# Designing a minibinder against a branched-chain amino acid aminotransferase

How can a small protein cover exposed hydrophobic side chains while accommodating the polar groups beside them? That is the problem posed by this site on the branched-chain amino acid aminotransferase from Streptomyces. Alanine, valine, isoleucine and phenylalanine form a nonpolar patch, bordered by glutamines, charged residues and the target's N-terminus. Burying nonpolar surface is generally favorable, whereas a polar group stripped of water needs a new partner.

The target sequence: MNEPAKLMWWQGSVVPAGETALTLANHSLHYGLCVFEGLSAFPSGREGHHVFRLEEHMTRFAESCRLVGLSLAQSPAELAAACHETLTANGLRRAYLRPVAFLGDGVLGLAAPGSEAQVAVLAFDVSSFDAVIRAQQPRLTLSPVARLSPHAFPTKAKVSAGYLGSRIAWMDAQRRGYDDALLLDDTGFVAECTVQNVFGVRGRTLLVPDSPAALDGITVASVIEIAGGLGYGVDRGPLTAAALSACDAVCVASTAGGVRPVRCLDDTVFDTGNAVVAEIVRAYGRAELGLLPGRERWAARP

The starting minibinder, 67 residues long: MTREEKINLPVDGFGELYGLSEEEQEIGRRAFRKFWDSDRSVQFTNRFVFSNKRQLKKLLKEVKPEL

Modelled complex:
Amino acid sequence: MNEPAKLMWWQGSVVPAGETALTLANHSLHYGLCVFEGLSAFPSGREGHHVFRLEEHMTRFAESCRLVGLSLAQSPAELAAACHETLTANGLRRAYLRPVAFLGDGVLGLAAPGSEAQVAVLAFDVSSFDAVIRAQQPRLTLSPVARLSPHAFPTKAKVSAGYLGSRIAWMDAQRRGYDDALLLDDTGFVAECTVQNVFGVRGRTLLVPDSPAALDGITVASVIEIAGGLGYGVDRGPLTAAALSACDAVCVASTAGGVRPVRCLDDTVFDTGNAVVAEIVRAYGRAELGLLPGRERWAARP
Amino acid sequence: MTREEKINLPVDGFGELYGLSEEEQEIGRRAFRKFWDSDRSVQFTNRFVFSNKRQLKKLLKEVKPEL
């Protein structure tokens, strides 16, 4: 489903999702200056909801704005409240939230609209397909498209301009019969996939790429903490595509898809039934529901 | 949730949302069953769940001959 819920939070109020006065003269449309986030909401109790790691997502939203020179009138706490209000207003419990921060009209000149962001929170009902997406075992291919260099672009900002190259790589992977592309950074090490982080499992140790070009993913950060709590090793460092291919298993990690075992990387086929992967996937799913002991704060109710 | 429940969930949800015919819904179920364990599973699923009404009906017509 690629249609938002009927109501959005817009600049402090809940309004119909189509009730904005945006035009084709929008600066962020022309220059790709739209900071965004993605968050998963889950049922909590009989009639409530929670948003998984809401505080960390709103902190990253604010940091992304700072990195690209957008100023927010709202605090992370106010944006977290906006997320809850958007869900409640639509009567949603299992949902995906899309906060966005962008500039208004003014396309002739980089300074034309100023720096103060306009902010919206959209919601999407994912209850009819989330379980199917999370059951996927994607097939990856190494991309000829490199991840943007952190010397040229603020790669730690989650901003629309950073996705042009990723979309090109994704389209190429799809045309070649794969589901996602593995991207290398400008020094030849694994960064991430187009829309998700990647990691390997070797024995009882997770191999997690530490490329400065990769987004600091909250899902993979959660996996690292969960794995440590389960007694697994975690090696964070440079990772070649060859070293990733030599792992016993490979996973992708994103908010929308959760943690999913990878079927293959190019011609290398993995055991998607790997026991370490299965335990991590189960523990991550329990963490999202607020059912992982010691991690209940990640699923705090409003 | 069983495999059959996972297959039926998006077909039922989008069938209601977009007013799909019984034939269109059955094509969707057959396609999900056929592709579930194949190399086409992820691409088919993503095209299905991320489509608007027109795109979804086009997808169902496109896959019908393969079923």

All structures and binding changes described here are computed, not measured.

At the start, binder helix 1 lies against target M1, S128, F129 and V132, and helix 2 places W36 on target V132. Helix 3 meets target F129 and I133 and hydrogen-bonds to target Q136 and Q174. Each variant is compared with the reference, meaning the best design so far.

## Helices 3 and 1 along the target helix

With T45V applied, binding to the target is predicted to be reduced. In binder helix 3, threonine only grazes target V132, I133 and Q136, while valine rests against V132 and Q136. Nearby, binder S41 replaces N46 as a hydrogen-bond partner of target Q136, and binder F50 trades target F129 for M1. Exchanging a hydroxyl for a methyl may cost more among the neighbors than it gains locally.

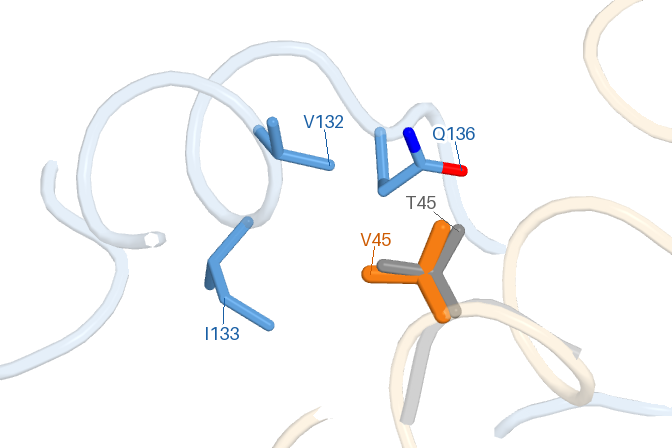
T45V beside target V132, I133 and Q136, with the old side chain in gray, the new one in orange and target residues in blue. The close-ups each come from a single predicted structure, whose polar contacts are dashed; the text counts only contacts that most of the models share.

Predicted affinity after K6M stands above that of the reference. The lysine in binder helix 1 skims target A131, V132 and A135, whereas methionine settles on A131. A flexible, uncharged chain plausibly suits these small nonpolar residues better. K6M is carried forward.

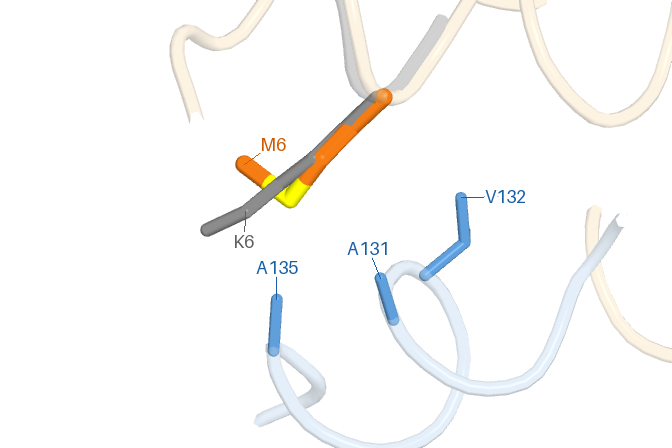
K6M beside target A131, V132 and A135.

## Helix 1 and the target's N-terminus

The L17K+K34Y form of the binder is expected to grip the target more tightly. In helix 1, position 17 exchanges leucine's contact with target M1 for a salt bridge to target E3. Position 34, in helix 2, makes no lasting target contact before or after. The charge pair is the likelier explanation, but neither swap is tested alone. Both join the reference.

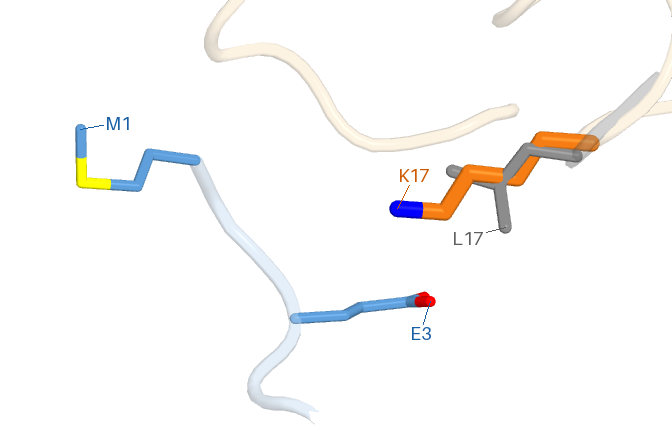
L17K beside target M1 and E3.

In the model, M6F+F14V appears to compromise binding severely. Both swaps lie in helix 1. Phenylalanine at position 6 meets target V132 instead of A131 and A135, while the short valine at position 14 loses target F129 and merely brushes target M1. Either loss of nonpolar contact could be responsible.

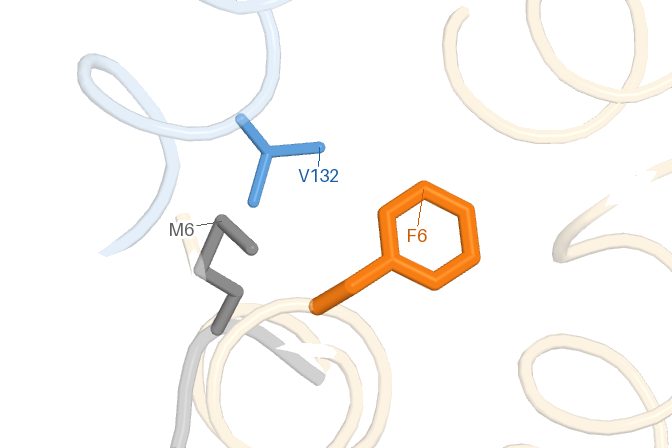
M6F beside target V132, with the old binder laid onto the new pose.

With Y18R applied, predicted binding is greatly reduced. This helix 1 tyrosine has no steady target contact, and arginine hardly reaches target M1. However, binder F14 comes off target F129, and binder T45 off target V132. The tyrosine may support the interface indirectly by keeping the binder in shape.

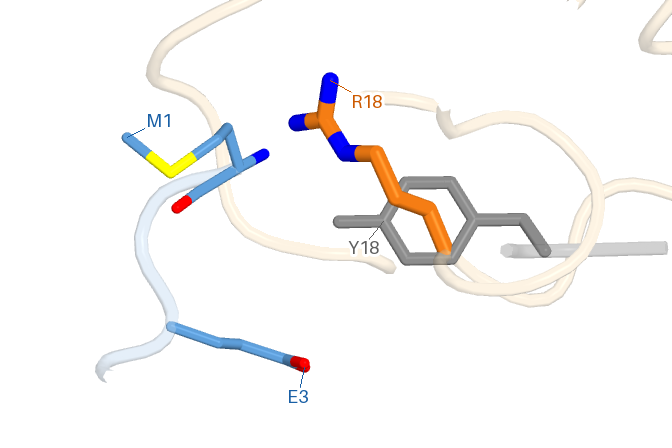
Y18R beside target M1 and E3.

## The polar borders of the patch

Computed affinity after N46I+V49S stands below that of the reference. In helix 3, isoleucine cannot make asparagine's hydrogen bond to target Q136 and only grazes target I133. Serine preserves valine's backbone hydrogen bond to target M1 and its contact with target F129, though it offers less nonpolar surface. Binder S41 and V42 gain hydrogen bonds to target Q136, apparently without compensating for the pair of swaps.

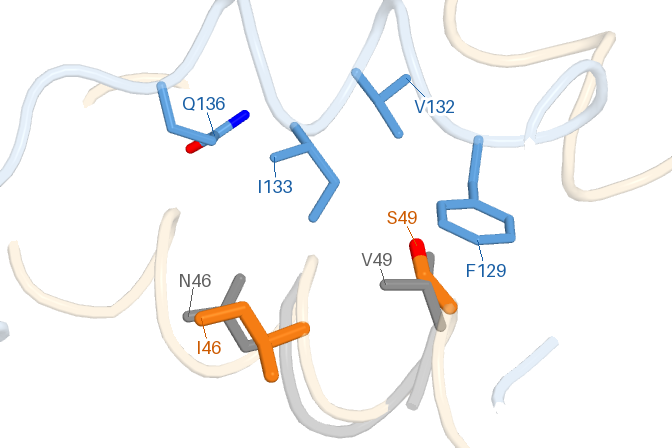
N46I+V49S beside target F129, V132, I133 and Q136.

The L9K form of the binder is predicted to grip the target about as tightly as the reference. Lysine keeps this helix 1 position against target S128 and adds a hydrogen bond to the backbone of target S127. Such a bond may gain little over bonding to water. The reference keeps L9.

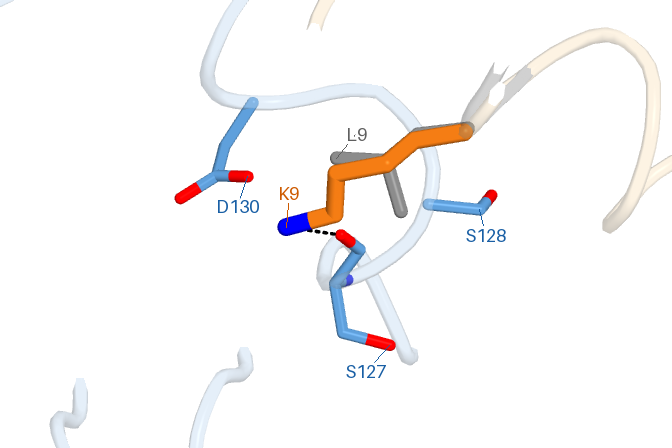
L9K beside target S127, S128 and D130.

By the calculation, V42I+V49I appears to weaken binding. Each helix 3 residue grows by one carbon. Position 42 adds target P138 to its contacts with Q136 and D179, while position 49 gains target I133 but loses its backbone bond to target M1. Binder N46 also loses its bond to target Q136, and binder F50 leaves target F129 and I133. The added bulk may displace useful neighbors.

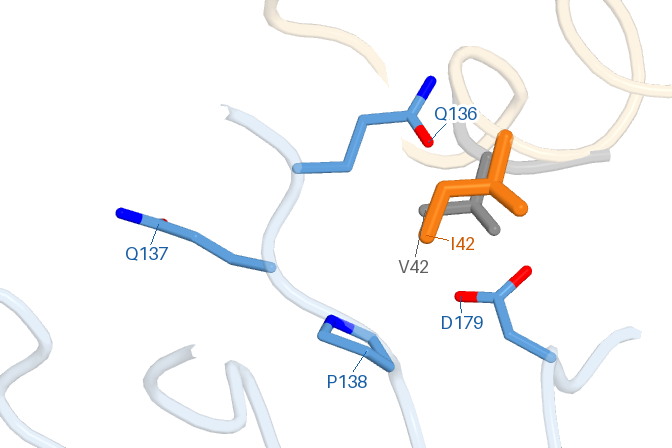
V42I beside target Q136, Q137, P138 and D179.

## Helix 3, from target F129 to D179

With F50I applied, binding is expected to fall sharply. The helix 3 phenylalanine lies against target M1, F129 and I133, and its backbone hydrogen-bonds to target N2. The variant cannot be placed reliably on the target, so its contacts are unknown. A smaller, branched side chain probably cannot span the same surface as the ring.

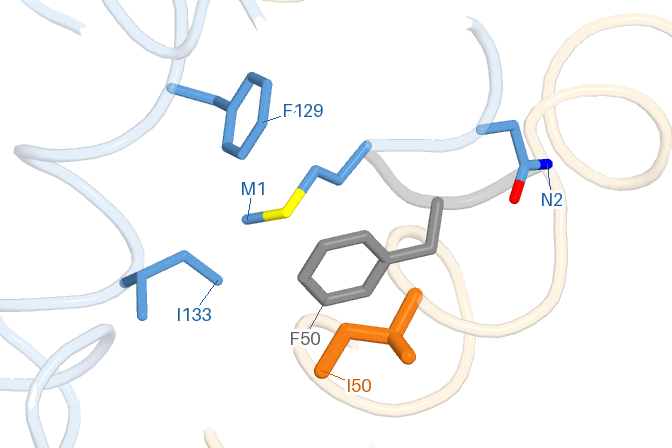
F50I beside target M1, N2, F129 and I133, with the variant laid onto the earlier design's pose.

Modelled affinity after V49L falls below that of the reference. Leucine retains the backbone bond to target M1 and the contact with target F129, and it also reaches target I133. These contacts alone do not explain the decline.

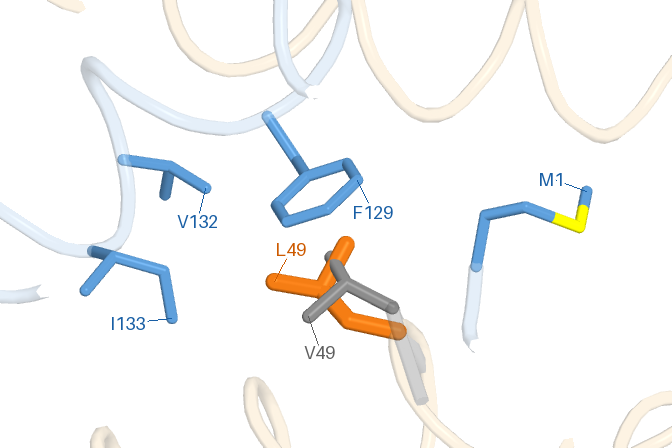
V49L beside target M1, F129, V132 and I133.

The V49F form of the binder is predicted to hold the target far less tightly. The ring keeps valine's contacts and adds target V132 and I133, but binder P10 loses its place on V132. Every variant that enlarges position 49 fares worse, which suggests limited room. Touching more residues need not mean fitting better.

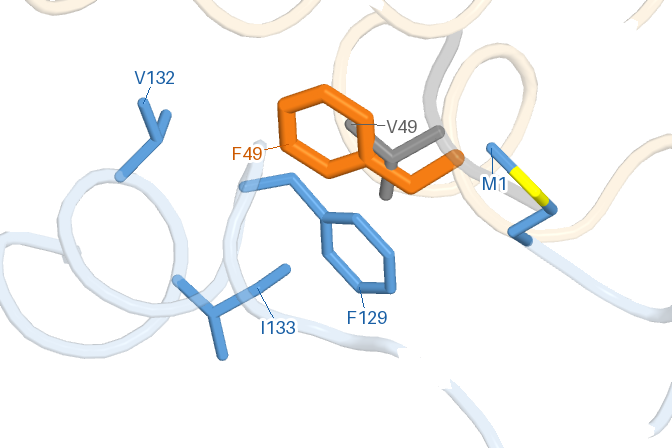
V49F beside target M1, F129, V132 and I133.

In the prediction, Q43E+N52Y appears to compromise binding badly. Binder Q43, in helix 3, hydrogen-bonds to target Q174. Glutamate loses that bond and sits at the edge of target D179, where like charges may repel. In the following loop, binder position 52 loses its faint contact with target N2. Binder F14 also leaves target F129, although binder D39 gains a salt bridge to target R263. The two swaps' effects cannot be separated.

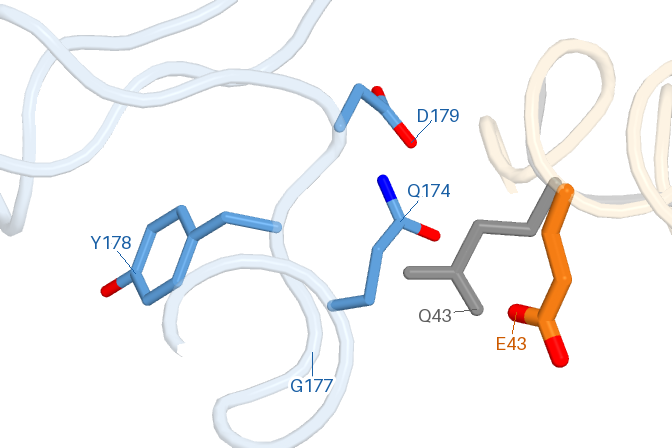
Q43E beside target Q174, G177, Y178 and D179.

## Around target V132 and the flanking charges

With I7F applied, predicted binding is enhanced. Both the old and new side chains at this helix 1 position only brush target V132, but neighboring binder M6 now rests on V132 as well. The ring may help position the methionine, though the contacts offer only this indirect clue. I7F is carried forward.

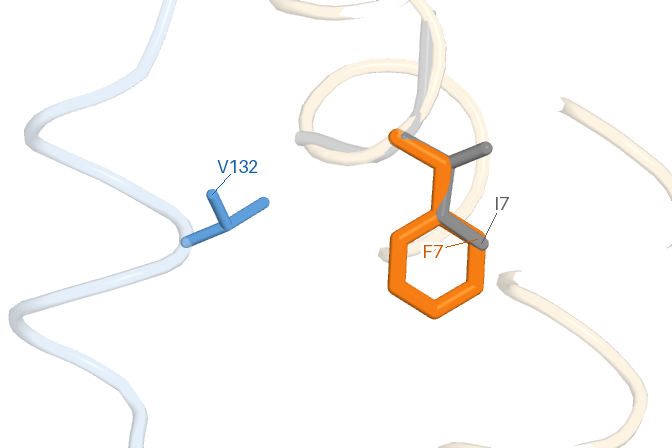
I7F beside target V132.

Expected affinity after K17F+D39S stands below that of the reference. Binder K17 in helix 1 and D39 in a loop form salt bridges with target E3 and R139, respectively. Phenylalanine lies against target M1 and E3, and serine still touches R139, but both charge pairs disappear. Contact alone seems a poor substitute, although the share of each swap is unknown.

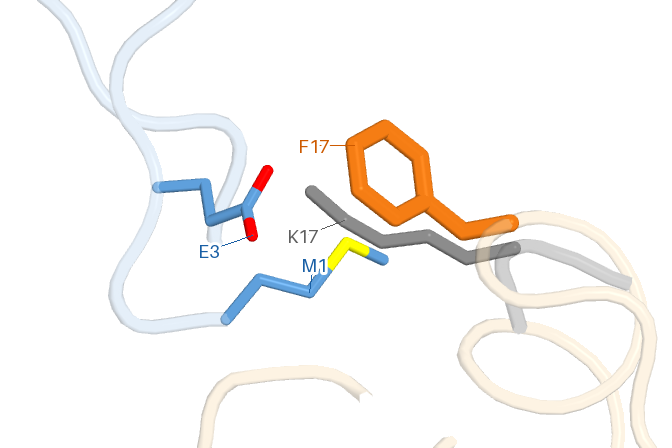
K17F beside target M1 and E3.

The T45I form of the binder is modelled to grip the target less tightly. Isoleucine keeps threonine's contact with target V132, but binder W36 loses its own. Both nonpolar replacements at this helix 3 position disturb other contacts, suggesting that the small, partly polar threonine fits its surroundings better.

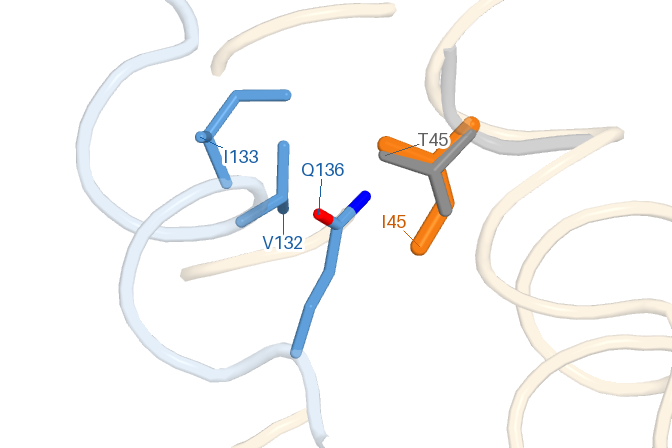
T45I beside target V132, I133 and Q136.

## The binder's N-terminal end

In the model, M6K appears to weaken binding drastically. Methionine covers target A131, V132 and A135, while the lysine variant yields no trustworthy arrangement of the complex. Reversing the earlier swap supports the inference that this nonpolar surface disfavors a charge.

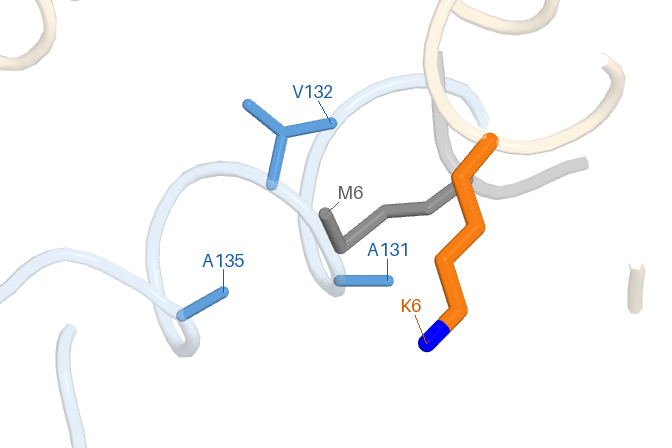
M6K beside target A131, V132 and A135.

With M1E+L9K applied, predicted binding is greatly reduced. In the reference, binder M1, ahead of helix 1, grazes target A131, and binder L9 rests on target S128. The variant's position on the target is too uncertain to assign contacts. L9K alone is roughly neutral in an earlier reference, so suspicion falls on M1E or the combination, but the methionine's slight contact does not explain so large a loss.

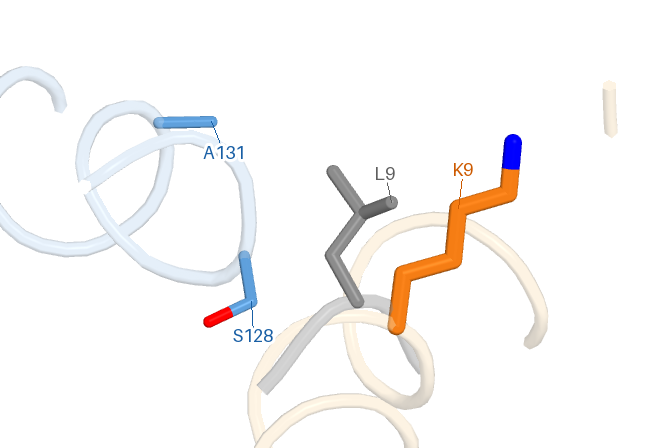
L9K beside target S128 and A131, with the variant laid onto the earlier design's pose.

## The interface as a whole

The best design carries K6M+I7F+L17K+K34Y and is predicted to bind far better than the starting minibinder.

Its sequence: MTREEMFNLPVDGFGEKYGLSEEEQEIGRRAFRYFWDSDRSVQFTNRFVFSNKRQLKKLLKEVKPEL

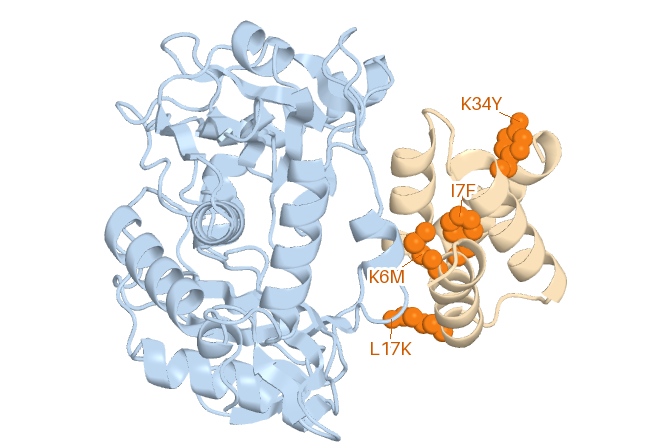
The whole final complex, with the target in pale blue, the binder in pale orange and side chains that differ from the start as orange spheres.

The predictions favor closely fitted nonpolar side chains over the central patch. Binder M6 covers target A131, V132 and A135, assisted by binder P10 and W36 and perhaps indirectly by F7. Aromatic binder residues F14 and F50 meet target F129, with F50 also spanning target M1 and I133. Binder positions 45 and 49 do best with compact threonine and valine.

Around the border, the predictions favor matched polar partners: binder K17 with target E3, binder D39 with target R139, and the amides of binder Q43 and N46 with target Q174 and Q136. These preferences rest on paired swaps and are individually less certain. The predictions argue against lysine at binder position 6, extra bulk at 49, losing the ring at 50, and probably an acidic residue at 1 or 43. They also favor keeping binder Y18, even though it makes no steady contact with the target.